Side-chain replacements in a minibinder against a STAS/SEC14 domain-containing protein

The starting design is a 69-residue minibinder that rests its first and third helices against a STAS/SEC14 domain-containing protein from Cytophagales. All structures and binding effects described here are computed rather than measured, and may be mistaken.

Target: MKSSENLFFENKNYHLYHLSDLNILVIEAKGLIQLEPAKEAWLKALDKAVEFNITKWIVDGTSIEIINPKANEWIVNEFFPLTVQKMTMKEKRLTANILPPRFYAEMNAKEVINKKLEHDASANKNEIQRDIRYFQNFDEAYDWIANYPDTDDQ

Starting design: GEEERKKILKGWAPDMNEALKKAAKEAAKKFGIPEKDLQQIFKNIDSMNDEQLAEALRIAYALEALGLN

Folding the sequences together gives this model.
Amino acid sequence: MKSSENLFFENKNYHLYHLSDLNILVIEAKGLIQLEPAKEAWLKALDKAVEFNITKWIVDGTSIEIINPKANEWIVNEFFPLTVQKMTMKEKRLTANILPPRFYAEMNAKEVINKKLEHDASANKNEIQRDIRYFQNFDEAYDWIANYPDTDDQ
Amino acid sequence: GEEERKKILKGWAPDMNEALKKAAKEAAKKFGIPEKDLQQIFKNIDSMNDEQLAEALRIAYALEALGLN
């Protein structure tokens, strides 16, 4: 699990862990996320994922207070496309996102998650190269990603 | 500390204001929000203090992440 043994990078806003047993990358973010710490941490996370071919990511935002808008724009518009360019596409990419608890209490998250799952199931269009899901806590995120069905090798 | 946190949020206020207005414009385009309602949303955003801007932006981020906007 998350431990000092698995920690490979930290800065003002981020702790990054590589859970090598199941080859899971954990990106833990906290506080007021600033642009430069975000760039530094996300690029370090990508370097690690490329080196070890890590397709199972947990983004733990439980302790985020707010993300600087320019950091958010960089992550969405620059970083994520960079991951497509740099990572192999052999295995399905899995992302478990953990949102701060306040969002779920206010948003009726159970209903929203169910609606999202219905939409994804009906989007029958093509290559499902990734599965992105949202969770209320680390244990649920970990259980999902750790138990995700591997390829059928019967 | 709390003093440093408040200073950071105060410095981010213009960027948070702009980001909220951008999100409102995109929601208006997607969901057909009338121009009158969009202008009222902009007015409300302009009246927010630093903590209100941050709270509204957290909600906007959550809606975006959950596919609700």
């Amino acid at each position: 699990m998350k431990s000092s043994e698995n920690l490979f990078f930290e800065n003002k806003n981020y702790h990054l862990y590589h859970l090598s047993d199941l080859n899971i990358l954990v990106i833990e973010a906290k506080g007021l996320i600033q642009l430069e710490p975000a760039k530094e941490a996300w690029l370090k996370a990508l370097d690690k994922a490329v080196e070890f071919n890590i397709t199972k990511w947990i983004v733990d935002g439980t302790s985020i207070e707010i993300i600087n808008p320019k950091a958010n724009e960089w992550i969405v518009n620059e970083f994520f496309p960079l991951t497509v360019q740099k990572m192999t596409m052999k295995e399905k990419r899995l992302t478990a996102n953990i949102l701060p608890p306040r969002f779920y209490a206010e948003m009726n998250a159970k209903e929203v998650i169910n609606k999202k799952l219905e939409h994804d199931a009906s989007a029958n269009k093509n290559e499902i190269q990734r599965d992105i899901r949202y969770f209320q806590n680390f244990d649920e995120a970990y259980d999902w990603i750790a138990n995700y069905p591997d390829t059928d090798d019967q | 500390g709390e003093e440093e946190r408040k200073k950071i949020l105060k410095g981010w206020a213009p960027d948070m204001n702009e980001a909220l207005k951008k999100a409102a414009k995109e929601a208006a385009k997607k969901f057909g929000i009338p121009e009158k309602d969009l202008q009222q949303i902009f007015k409300n955003i302009d009246s927010m203090n630093d903590e209100q801007l941050a709270e509204a932006l957290r909600i906007a981020y959550a809606l975006e992440a959950l596919g609700l906007n």

Helix 1 lays I8 and W12 against the target loop around L32 and continues past target P69 and K70. Helix 3 runs from target I66 toward F103 and Y134. Each variant is made from, and compared with, the best design so far, called the template. Replacements are always in the binder, and the residues they contact belong to the target.

1. The first replacement is A to M at position 65, in helix 3, where alanine touches target Y134 and hydrogen-bonds to it through the backbone. It appears to have essentially no effect on predicted binding. Methionine keeps both interactions and reaches target L99, without evident benefit, so the template stays.

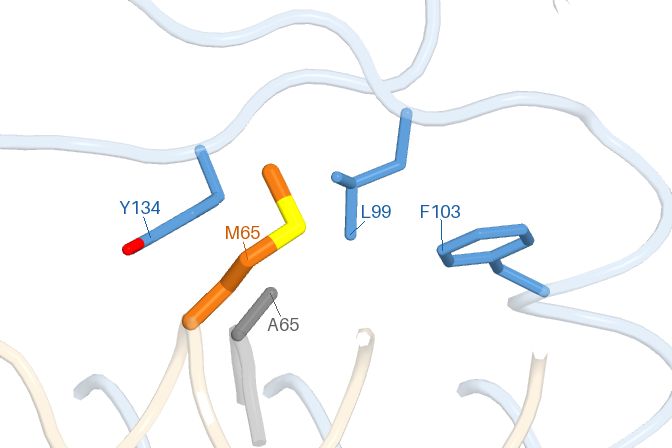
A to M at position 65 beside target L99, F103 and Y134, with the old side chain gray, the new one orange and target residues blue. In every panel, a dashed line is a polar contact in that particular model; the text follows the consensus of the predictions, so the two can differ.

2. This variant combines D to N at position 15 with L to P at position 68. The aspartate touches target P69 and forms a salt bridge with K70, while the loop leucine has no stable partner. What the pair does to predicted binding is weaken it greatly, and no reliable placement emerges. Either the lost charge or proline's backbone constraint could be responsible.

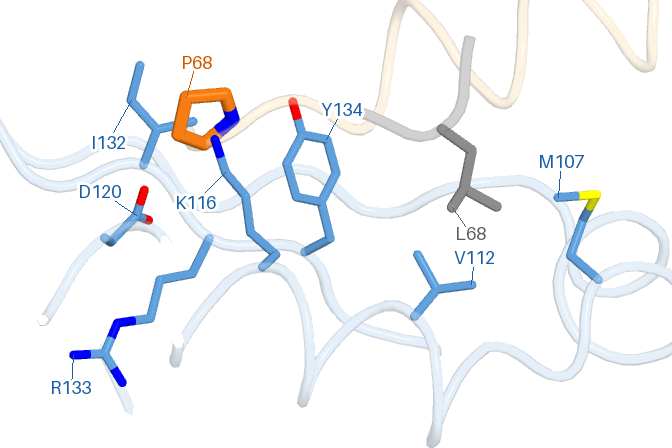
L to P at position 68, overlaid on the template pose near target V112, K116 and Y134.

3. Here R to Y at position 5 and E to P at position 55 are examined. The arginine lies against target L32 and pairs with E65, and the glutamate pairs with target R102. Predicted binding is sharply diminished, leaving the arrangement uncertain. Both salt bridges become impossible, and proline may also distort helix 3.

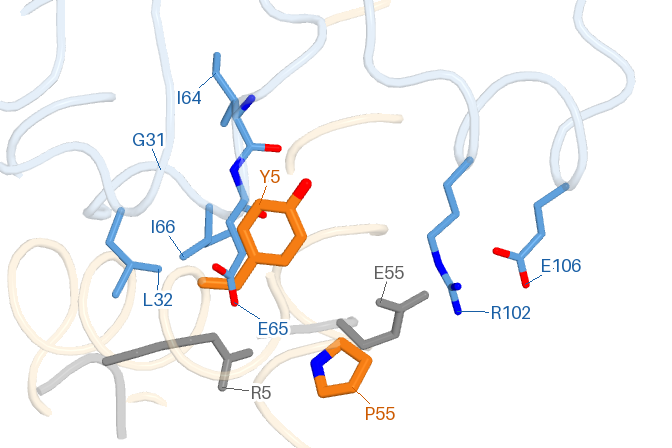
R to Y at position 5 and E to P at position 55, overlaid on the template pose near target L32, E65 and R102.

4. The replacements are L to F at position 9, E to D at position 55 and R to H at position 58. Binder L9 grazes target L32 and I66, and E55 pairs with R102. Binder R58 contacts target E65, I66 and F103, hydrogen-bonding to the E65 backbone. The set appears to impair predicted binding, with no dependable pose. The shorter polar side chains may fall short of their partners, or phenylalanine may crowd its surroundings.

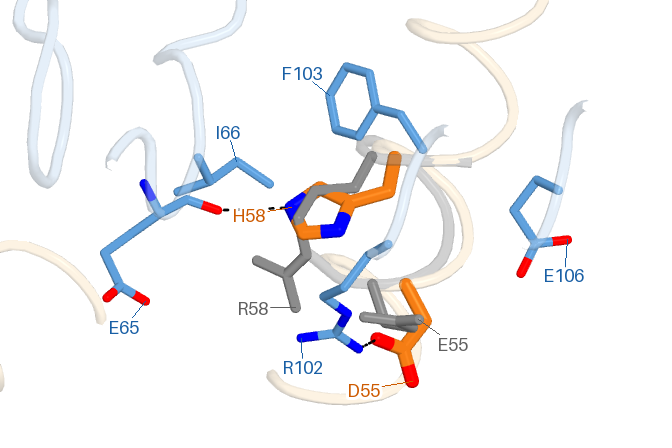
R to H at position 58 and E to D at position 55, with target E65, I66 and R102.

5. Helix 3 receives A to H at position 54, L to V at position 63 and A to G at position 65. The old residues respectively brush target I66, lean on M107 and contact Y134. What these do to modelled binding is weaken it. Histidine meets target E65 and I66, but valine and glycine scarcely reach their partners, and binder Y61 loses its hydrogen bond to the target I67 backbone. Thinner packing and glycine's flexibility are plausible causes.

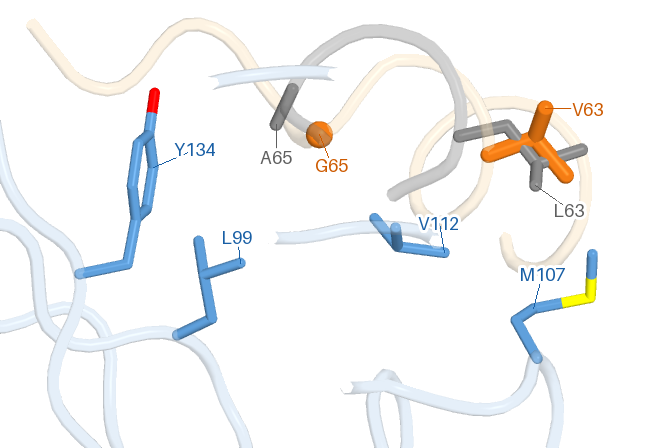
A to G at position 65 and L to V at position 63, with target M107 and Y134.

6. Here R to Y at position 5, L to V at position 66 and L to Y at position 68 are examined. Binder R5 meets target L32 and E65, binder L66 nestles against L99, V112 and Y134, and binder L68 has no regular contact. Predicted binding is diminished, and the placement is unreliable. Valine may underfill the hydrophobic patch, although the other replacements could also contribute.

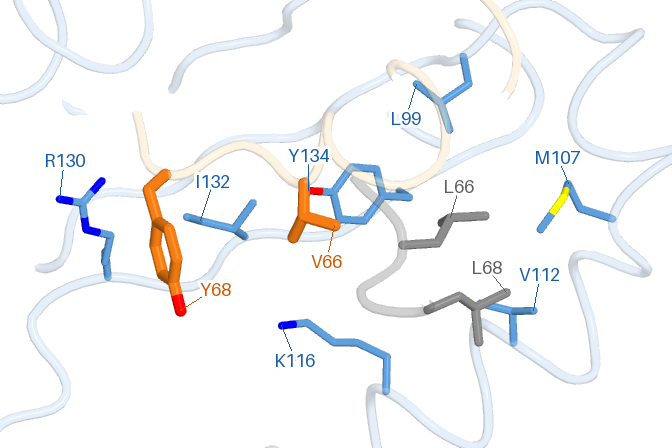
L to V at position 66 and L to Y at position 68, overlaid on the template pose near target L99, V112 and Y134.

7. R to E at position 5 reverses the charge facing target E65, and I to Q at position 59 alters a residue resting on target E106. Together they appear to leave predicted binding about the same, and the template is retained. The glutamate still touches target L32 without a salt bridge, the glutamine has no steady partner, and contacts with target M107 and V112 lapse. The salt bridge from position 5 therefore seems dispensable.

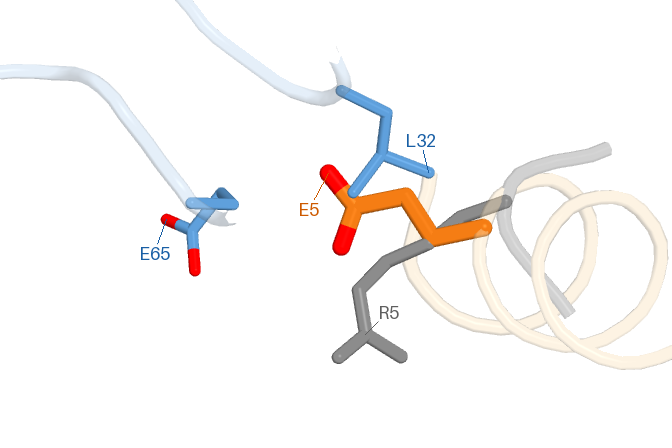
R to E at position 5, with target L32 and E65.

8. L to S at position 9 replaces a helix 1 leucine that only skims target L32 and I66. What it does to predicted binding is weaken it severely, with no trustworthy pose. Such slight contacts do not explain this. The leucine may instead support the binder's own fold.

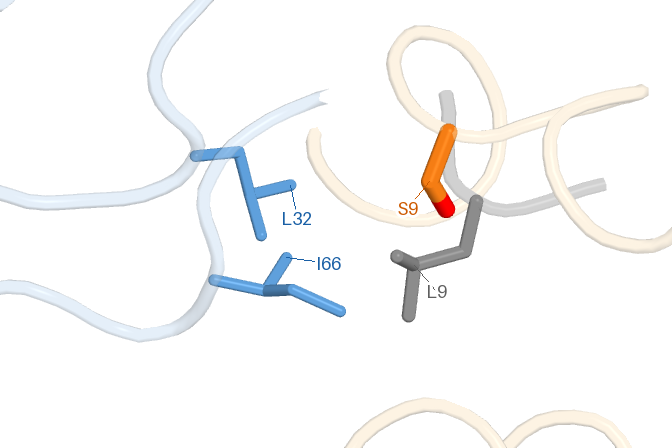
L to S at position 9, with target L32 and I66.

9. Here W to F at position 12 is examined, where tryptophan sits among target L32, I33, Q34, I66 and N68. Predicted binding is enhanced, and this variant becomes the template. Phenylalanine keeps the same partners, while binder I8 gains target Q34 and binder L9 settles against L32. The smaller ring probably seats helix 1 more snugly, even though salt bridges to target K70 and E73 disappear.

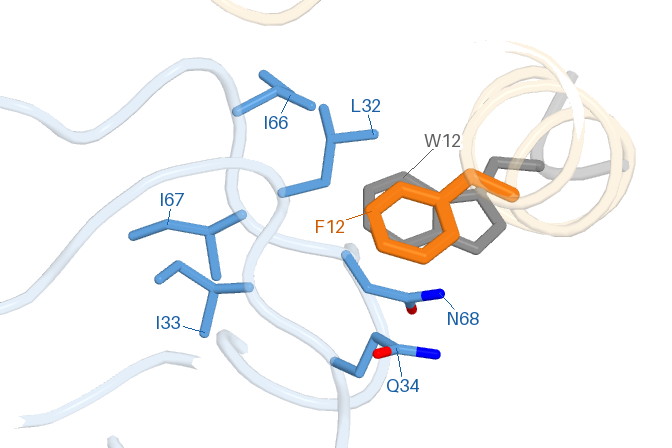
W to F at position 12, with target L32, I33, Q34, I66 and N68.

10. F to T at position 12 puts a small polar residue in place of the ring lying between target L32 and I66. It appears to impair predicted binding drastically. Threonine retains only target N68, suggesting that this site needs substantial hydrophobic bulk, though less than tryptophan supplies.

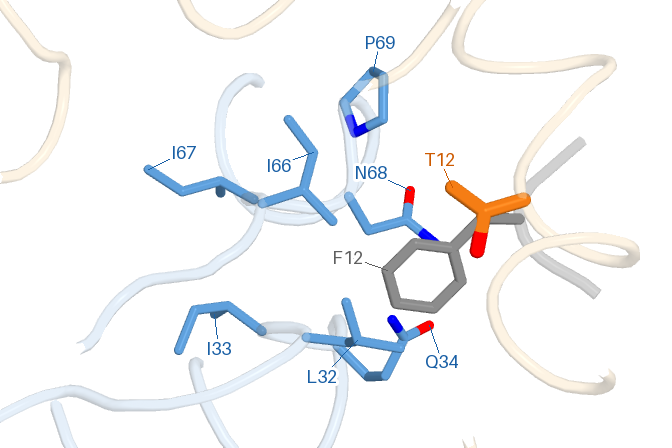
F to T at position 12, with target L32, I66 and N68.

11. I to P at position 8 replaces a side chain covering target L32 and Q34. What this does to computed binding is weaken it greatly, leaving no credible placement. Proline lacks the backbone hydrogen that a helix needs, so it probably disturbs helix 1 as well as the packing.

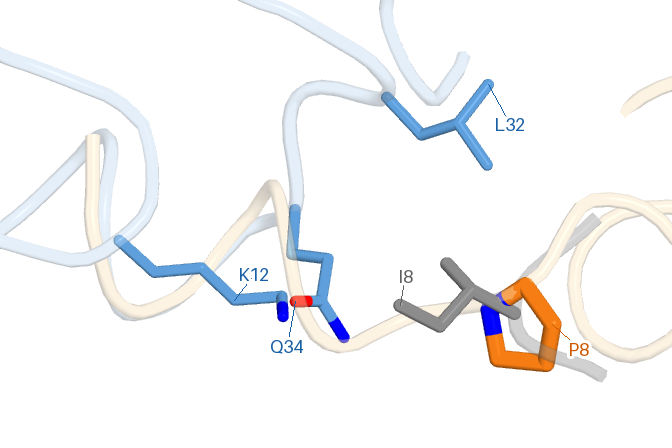
I to P at position 8, overlaid on the template pose near target K12, L32 and Q34.

12. Here I to K at position 8 is examined, again at the contact with target L32 and Q34. Predicted binding is strongly diminished. Lysine gives up that packing and approaches the like-charged target K12, while binder E55 loses its salt bridge to R102. Repulsion probably compounds the loss of hydrophobic contact.

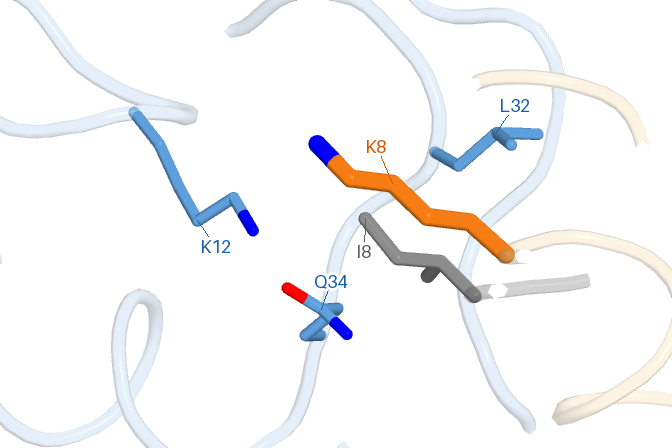
I to K at position 8, with target K12, L32 and Q34.

13. This variant joins A to V at position 54 with A to Y at position 65. In the current template the first alanine just brushes target I66, and the second has no lasting contact. The pair appears to improve predicted binding, and both are carried forward. Valine rests on target I66, tyrosine meets F103 and Y134, and binder A62 gains M107. Fuller packing along helix 3 is the likely reason, though neither replacement is tested alone.

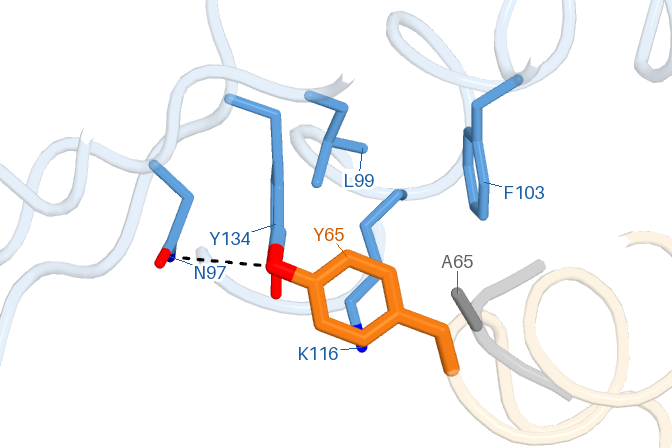
A to Y at position 65, with target L99, F103 and Y134.

14. The replacements are F to A at position 12, D to E at position 15 and Y to F at position 65. Binder F12 fills the site beside target L32, D15 hydrogen-bonds to N68 and touches P69 and K70, and Y65 contacts F103 and Y134. What they do to predicted binding is weaken it sharply, and the pose becomes uncertain. Given the threonine result, losing the ring at position 12 is the likeliest cause, so little can be concluded about the other two.

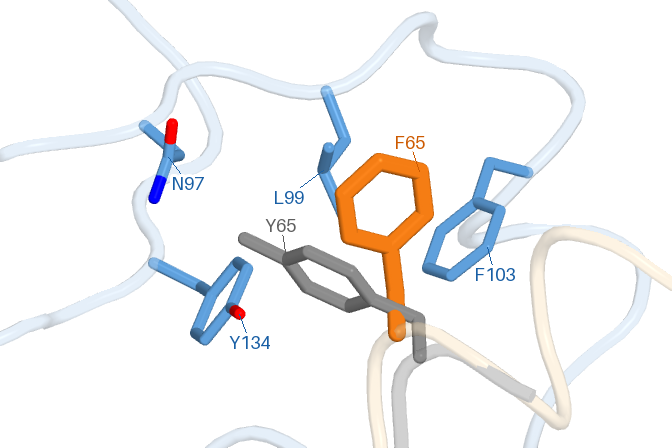
Y to F at position 65, with target L99, F103 and Y134.

15. Here L to E at position 57 is examined, where leucine lies across target I66 and P69. Predicted binding is greatly diminished, with no convincing placement. A carboxylate pressed against these nonpolar residues would probably shed water without finding a compensating partner.

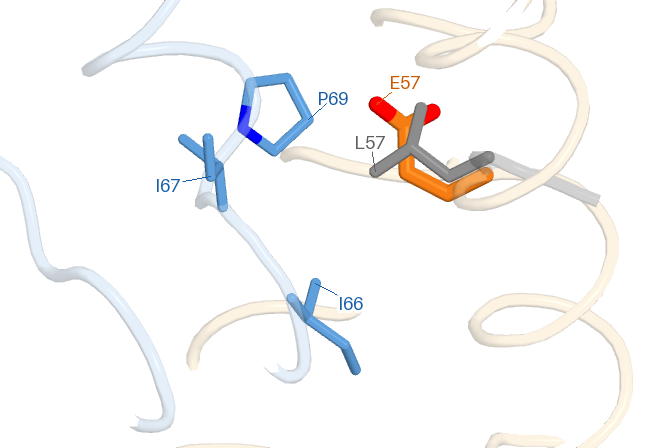
L to E at position 57, with target I66, I67 and P69.

16. I to V at position 8 shortens the residue touching target L32 and Q34, and L to R at position 57 charges the one touching I66 and P69. The combination appears to impair predicted binding severely, and no dependable pose results. Position 57 seems to tolerate neither charge, although valine may share responsibility.

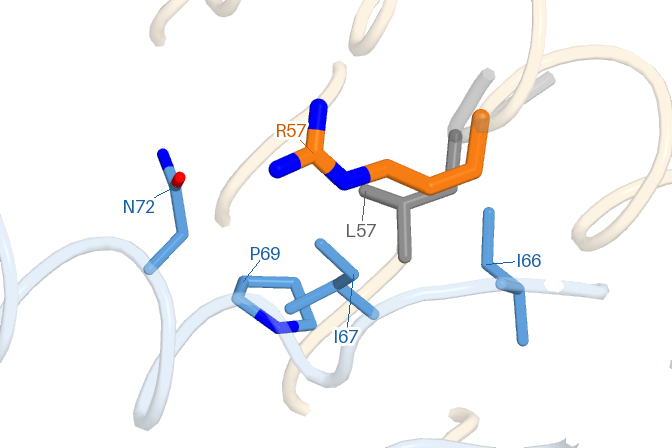
L to R at position 57, with target I66, P69 and N72.

17. Helix 3 receives R to K at position 58, Y to Q at position 61 and A to K at position 62. The arginine hydrogen-bonds to the target E65 backbone and lies against the like-charged R102. The tyrosine contacts target I66, I67 and N72, bonding to the I67 backbone, and the alanine touches F103 and M107. What the three do to predicted binding is strengthen it, giving a new template. Binder K58 forms a salt bridge with target E65 and bonds to R102 through its own backbone. Binder Q61 preserves the I67 bond, and K62 adds one to the target F103 backbone. Better polar pairing probably helps, but the individual contributions are unresolved.

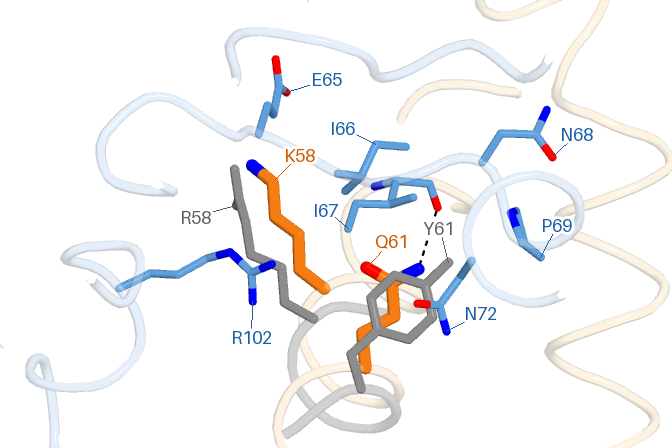
R to K at position 58 and Y to Q at position 61, with target E65, I67 and R102.

18. Here E to Q at position 4 and Y to V at position 65 are examined. The glutamate pairs with target K12, while the tyrosine contacts target L99, F103, K116 and Y134. Predicted binding is diminished. Glutamine hardly reaches K12, and valine keeps F103 and K116 but loses L99, Y134 and a backbone hydrogen bond to K116. Either the missing charge or the smaller side chain could account for the decline.

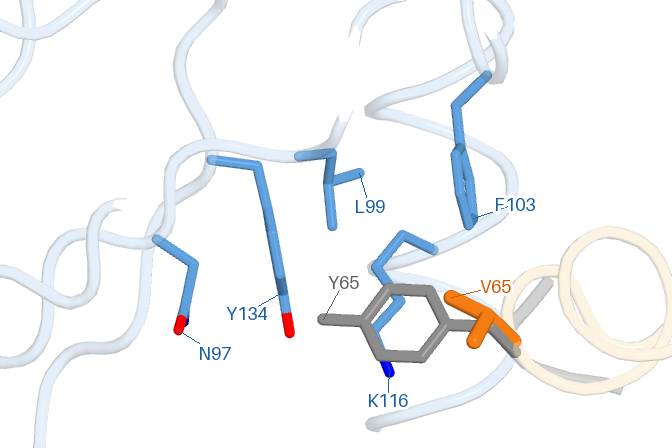
Y to V at position 65, with target L99, F103, K116 and Y134.

The best design overall is variant 17, which differs from the start by F12, V54, K58, Q61, K62 and Y65. It is predicted to bind far better, with a confidently modelled interface.

Final design: GEEERKKILKGFAPDMNEALKKAAKEAAKKFGIPEKDLQQIFKNIDSMNDEQLVEALKIAQKLEYLGLN

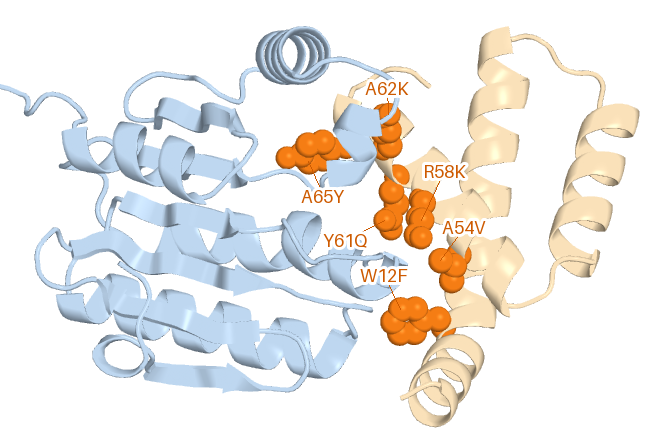
The final complex, with the target pale blue, the binder pale orange and side chains that differ from the start as orange spheres.

The predictions favor a hydrophobic face on helix 1, with isoleucine at position 8, leucine at 9 and phenylalanine at 12 gathered around target L32. On helix 3 they favor leucine at 57 against target P69. With support only from combined replacements, they also favor valine at 54 on target I66, and tyrosine at 65 and leucine at 66 by target F103. Between these, lysines at 58 and 62 and glutamine at 61 suit target E65 and the exposed backbone of I67 and F103, while acidic residues at 4 and 15 meet target K12 and N68. The predictions disfavor small side chains at 9 and 12, lysine at 8, charge at 57 and proline within either contacting helix.